A tryptophan at the start of a helix, close to the N-terminus, is the most distinctive residue of this site on a DUF924 domain-containing protein from Saccharospirillaceae. The binder is a nanobody, numbered sequentially along its chain.

Target sequence: MTPWQSILDFWFGDQEPPEPAFRKRWFRGGAEVDQQISERFGELHQRAVDGELDAWLSHPHGRLALILLIDQFSRNLYRGQAEAFAWDHRAQQWTLEALDGEHYPALAASGRMFCLMPLMHAEDLALHDRLADAIEQLCTDFPEQQDFLDGLRTSAIEHRDIIVRFGRYPHRNAAVGRTNTDEEVAYLAGDAARFGQ

Starting nanobody: QVQLQESGGGLVQPGGSLRLSCAASGSDIAGFSTGWYRQDPGKGRELVALIYSSGSTIYAGSVKGRFTISRDNAKNTVYLEMSSLKPEDTAVYYCNALLQRGSYKFEEFWGQGTQVTVSS

All structures and outcomes here come from computation, and none has been checked at the bench. Each variant is compared with its parent, the best design up to that point.

## Positions 58 and 106

Binding affinity with proline in place of Ile58 and histidine in place of Phe106 is predicted to be far lower, and no reliable pose emerges. In the parent, Ile58 of CDR2 only grazes target Ser58. Phe106 of CDR3 rests on target His61 and hydrogen-bonds through its backbone to Gln5. Proline could distort CDR2 and histidine makes the ring more polar, so either may be responsible.

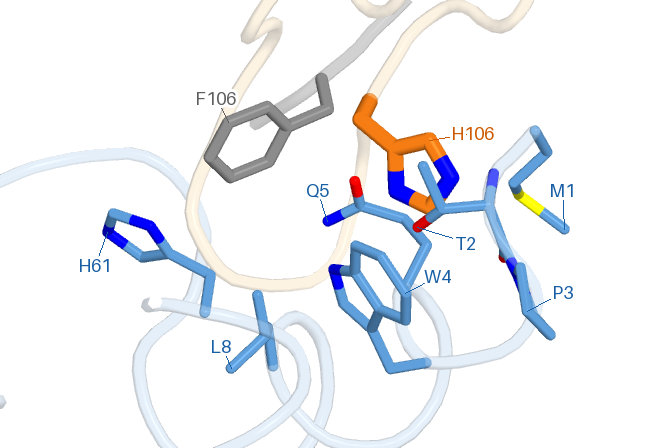
Histidine in place of Phe106, overlaid on the parent's pose near target Trp4, Gln5 and His61, with the old side chain gray, the new one orange and the target blue. Each close-up shows one of several predicted models, with close polar atoms joined by dashes; some don't hold up in repeat predictions, and the text doesn't count them.

## Positions 50 and 52

If methionine replaces Leu50 and arginine replaces Tyr52, the binder is expected to bind much worse. Both sit in CDR2, where Leu50 brushes the target and Tyr52 lies against target Pro60, hydrogen-bonding to His103 and the backbone of Ser58. The variant has no dependable pose. A flexible, charged arginine may suit this patch poorly, though methionine could share the blame. The parent stays.

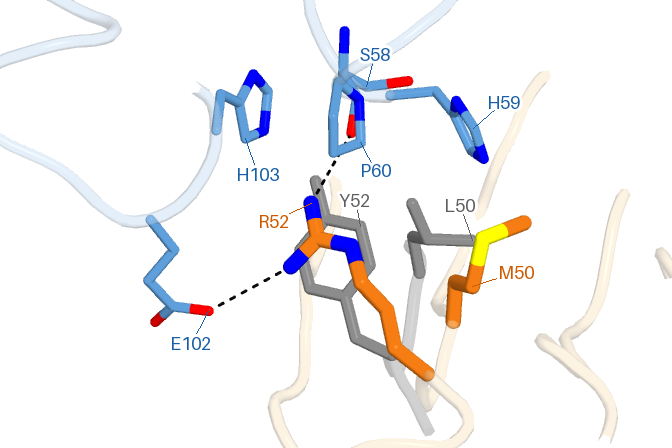
Arginine in place of Tyr52 and methionine in place of Leu50, near target Ser58, Pro60 and His103.

## Positions 58 and 103

With tyrosine in place of Ile58 and valine in place of Ser103, predicted affinity increases. Ser103 lies against target Gln15 and Glu16, with a backbone hydrogen bond to His61. Val103 stays against Glu16, but its backbone bonds to Asp14 instead. The binder's Tyr104 also gains a backbone bond to Asp14 and meets Leu8, while leaving Gln15.

Tyr58 makes no lasting contact, although packing shifts nearby at the binder's Leu47 and Tyr52. Branched valine may settle CDR3 into a better shape, but the edits cannot be credited separately. Both are carried forward.

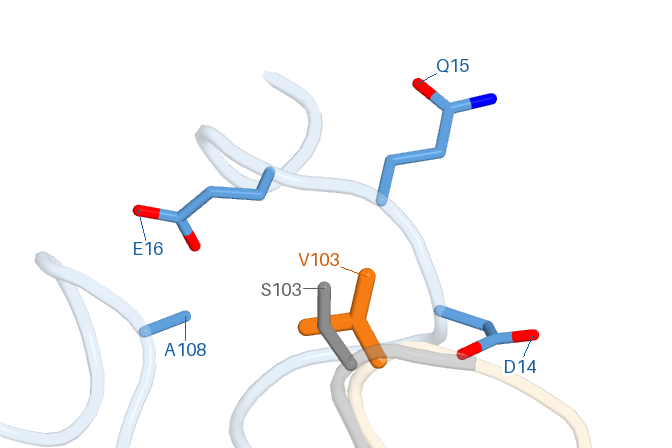
Valine in place of Ser103, beside target Asp14, Gln15 and Glu16.

## Positions 104 and 105

The variant with arginine in place of Tyr104 and leucine in place of Lys105 loses much of its predicted affinity and lacks a credible pose. Tyr104 packs against target Leu8, Phe12 and His61 and hydrogen-bonds to Ser110 and the Gly111 backbone, while its own backbone binds Gln5 and Asp14. Lys105 forms a salt bridge with target Asp9. Arginine brings charge to partly hydrophobic surroundings and leucine cannot form the bridge, so either could be costly.

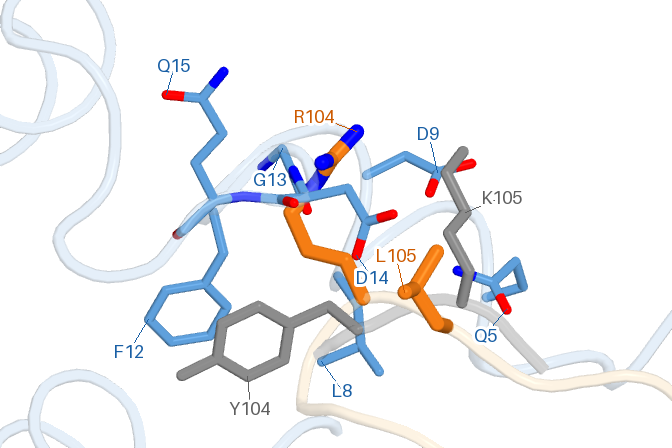
Arginine in place of Tyr104 and leucine in place of Lys105, overlaid on the parent's pose near target Leu8, Asp9 and Phe12.

## Positions 30 and 104

The binder with serine in place of Ala30 and phenylalanine in place of Tyr104 falls far behind the parent in the model. Position 30, in CDR1, has no stable contact either way. The pose changes, and Phe104 ends up against target Phe27. Phenylalanine lacks only tyrosine's hydroxyl, which suggests that the bonds to Ser110 and Gly111 help locate the loop, although a contribution from Ser30 cannot be excluded.

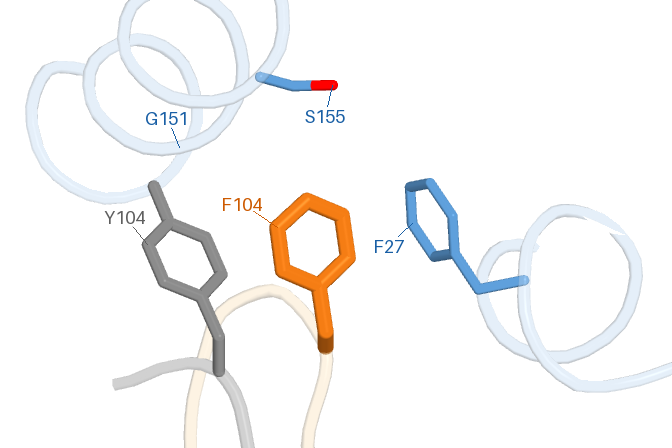
Phenylalanine in place of Tyr104, with the parent overlaid on the new pose near target Phe27, Gly151 and Ser155.

## Positions 102 and 103

With serine in place of Gly102 and arginine in place of Val103, computed binding suffers. Ser102 bonds to the backbone of target Asp14, which glycine hardly reaches. Arg103 lies against Glu16 without forming a salt bridge, and its backbone bond returns to His61.

The binder's Tyr104 gains contacts with Gln15 and Glu16 but gives up Leu8, His61 and its bond to Asp14. The new polar contacts apparently do not repay this shift in the loop, and neither edit is kept.

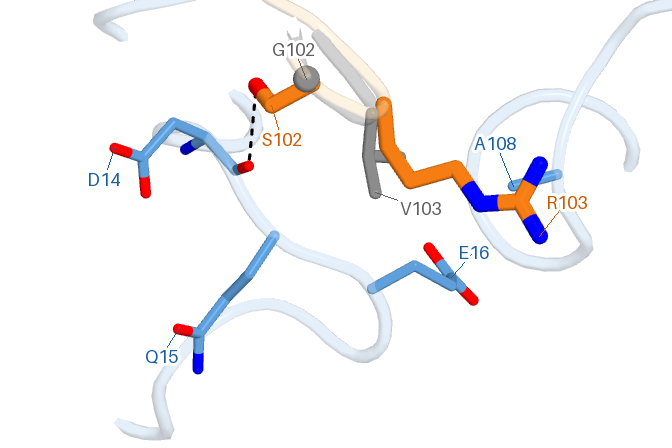
Arginine in place of Val103 and serine in place of Gly102, beside target Asp14 and Glu16.

## Position 106

Predicted affinity with leucine in place of Phe106 turns out far lower, with no trustworthy pose. In the current parent, the ring sits among target Trp4, His59 and His61. Leucine is also hydrophobic, so the loss suggests that these aromatic neighbors favor a broad, flat partner.

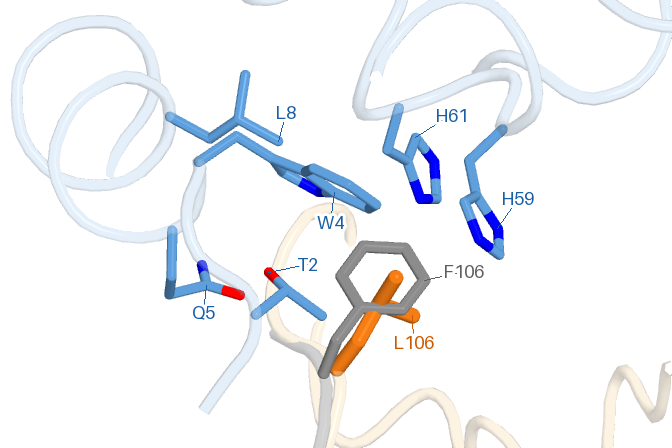
Leucine in place of Phe106, among target Trp4, His59 and His61.

## Position 104

If glutamine replaces Tyr104, the binder is predicted to bind much worse, and the model cannot place it with confidence. Glutamine can form hydrogen bonds, but it has no ring to lay against target Leu8 and Phe12 and may fall short of Ser110. Polarity alone seems insufficient.

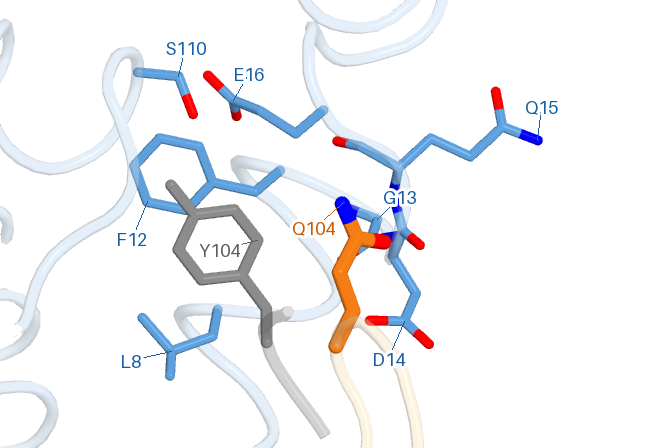
Glutamine in place of Tyr104, overlaid on the parent's pose near target Leu8, Phe12 and Ser110.

## Position 106 again

With asparagine in place of Phe106, affinity will probably drop sharply, as computed here, and the pose is again uncertain. A short amide can cover little of the surface that the ring meets on target Trp4, His59 and His61. As with leucine, the missing ring is a plausible cause.

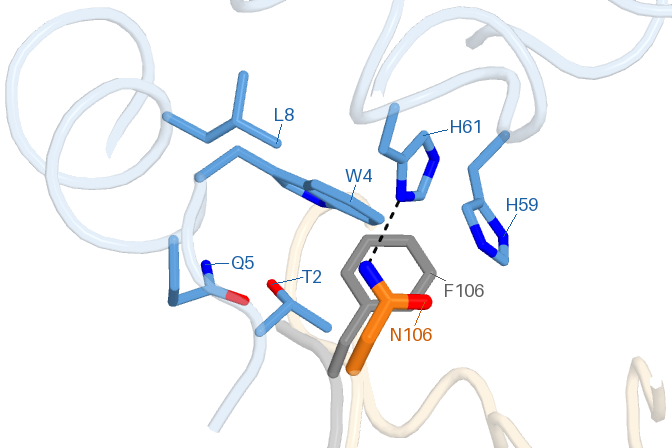
Asparagine in place of Phe106, near target Trp4, His59 and His61.

## Positions 31 and 98

The variant with arginine in place of Gly31 and isoleucine in place of Leu98 gains predicted affinity. Position 31 in CDR1 has no persistent contact before or after, and Ile98 in CDR3 meets the same target residues as leucine: Thr2, Trp4 and His59. The binder's Phe106 trades Trp4 for Thr2 and Leu8. Subtle repacking is possible, but the contacts do not clearly explain the gain. Both edits enter the parent.

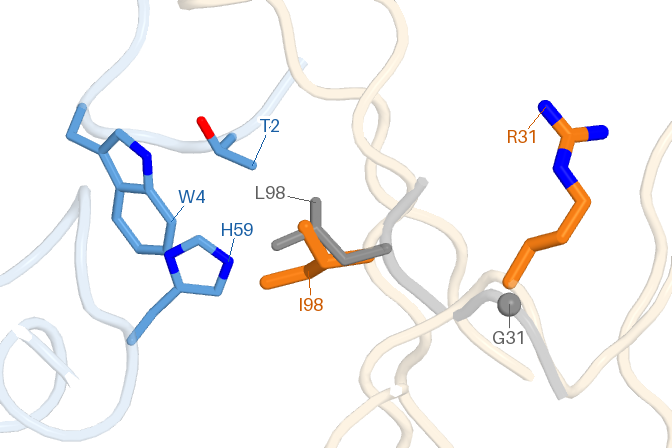
Isoleucine in place of Leu98, in the variant with arginine in place of Gly31, beside target Thr2, Trp4 and His59.

## Position 104 again

The binder with leucine in place of Tyr104 is predicted to underperform the parent badly and finds no convincing pose. Leucine might suit target Leu8 and Phe12, but it cannot reproduce the side-chain bonds to Ser110 and Gly111. Taken with glutamine and phenylalanine, this suggests that ring and hydroxyl work together.

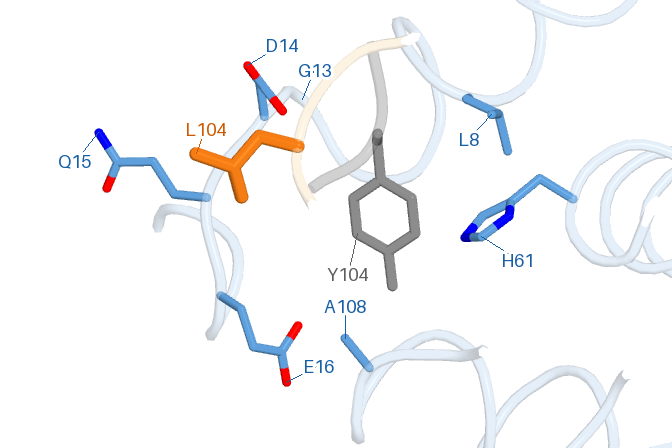
Leucine in place of Tyr104, overlaid on the parent's pose near target Leu8, Asp14 and His61.

## Positions 102 and 106

With leucine in place of both Gly102 and Phe106, modelled binding suffers greatly, and no firm pose remains. The ring that meets target Thr2, Leu8, His59 and His61 is gone, and bulk is added where glycine skims Asp14. Leu106 alone was very costly in an earlier parent, so little can be concluded about Leu102.

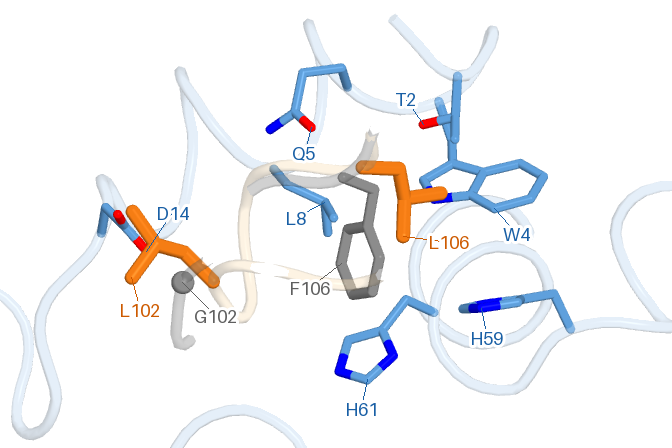
Leucine in place of Phe106 and Gly102, overlaid on the parent's pose near target Leu8, Asp14 and His61.

## Positions 105 and 108

Affinity with arginine in place of Lys105 and threonine in place of Glu108 is computed to be lower. Arg105 preserves the salt bridge to target Asp9 and the contact with Asp14. Glu108 rests on target Thr2, whereas the shorter threonine only brushes Met1 and Thr2, and the binder's Ile98 loses Thr2 too. Looser packing at the target's N-terminus may explain the decline, though neither edit is tested alone. The parent stands.

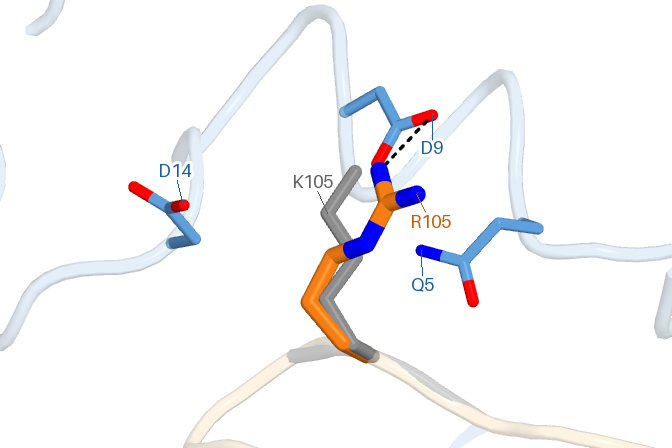
Arginine in place of Lys105, beside target Gln5, Asp9 and Asp14.

## Position 52

If leucine replaces Tyr52, the binder is predicted to bind better. Tyrosine's hydrogen bonds to target His103 and the Ser58 backbone give way to packing against His59 and Pro60. The binder's Tyr58 now rests on target Ser58 and its Glu108 reaches Met1, while Ile98 leaves His59. A compact hydrophobic side chain apparently fits here better than a longer polar one, consistent with the earlier arginine variant. Leu52 is carried forward.

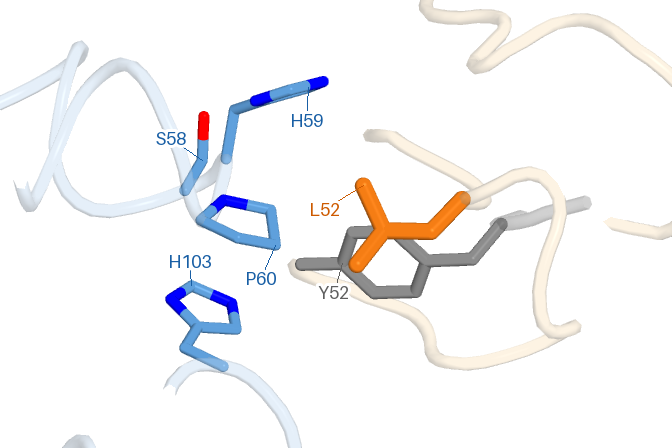
Leucine in place of Tyr52, beside target Ser58, His59, Pro60 and His103.

## Positions 56 and 58

With glycine in place of Ser56 and arginine in place of Tyr58, predicted affinity decreases steeply. Glycine cannot keep serine's hydrogen bond to target Glu102. Arginine only skirts target Ser58 and His103, where tyrosine lies against Ser58. Both changes loosen CDR2's contacts, and either may drive the loss. Neither is retained.

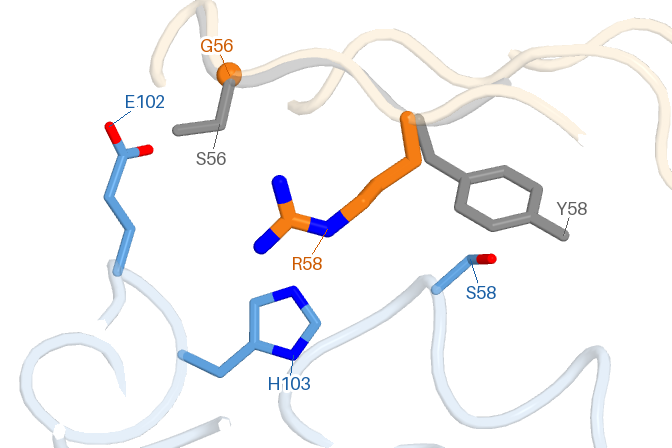
Arginine in place of Tyr58 and glycine in place of Ser56, near target Ser58, Glu102 and His103.

## What this target wants from a binder

The best design overall carries Arg31, Leu52, Tyr58, Ile98 and Val103. It is predicted to bind far better than the starting nanobody, with a confidently modelled interface.

Final nanobody: QVQLQESGGGLVQPGGSLRLSCAASGSDIARFSTGWYRQDPGKGRELVALILSSGSTYYAGSVKGRFTISRDNAKNTVYLEMSSLKPEDTAVYYCNAILQRGVYKFEEFWGQGTQVTVSS

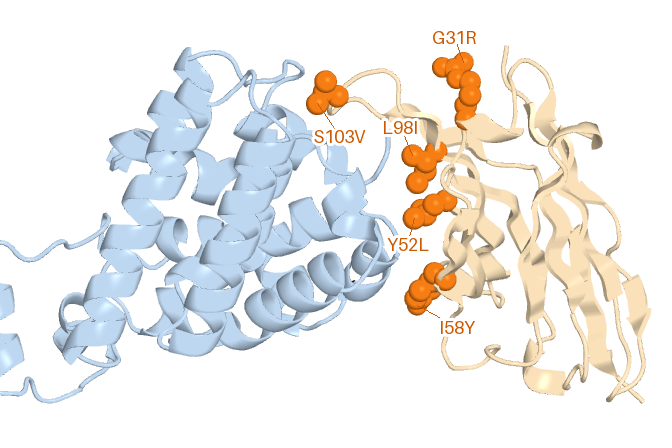
The final complex, with the target pale blue, the binder pale orange and the side chains that differ from the start as orange spheres.

The predictions favor an interface carried by CDR3. Tyr104 supplies a ring for target Leu8, Phe12 and His61 and a hydroxyl for Ser110 and Gly111, while Phe106 supplies a hydrophobic ring for Leu8, His59 and His61. Around them, the favored arrangement has Val103 along target Asp14 and Glu16, Lys105 paired with Asp9, and Ile98 and Glu108 against the target's N-terminal residues.

In CDR2, the predictions favor compact, hydrophobic Leu52 against target His59 and Pro60, the only gain traced to a single edit. Paired edits also support keeping Ser56 for target Glu102 and Tyr58 for target Ser58.

Above all, the predictions argue against replacing Tyr104 or Phe106, even conservatively. They also discourage adding polar contacts at the cost of close packing.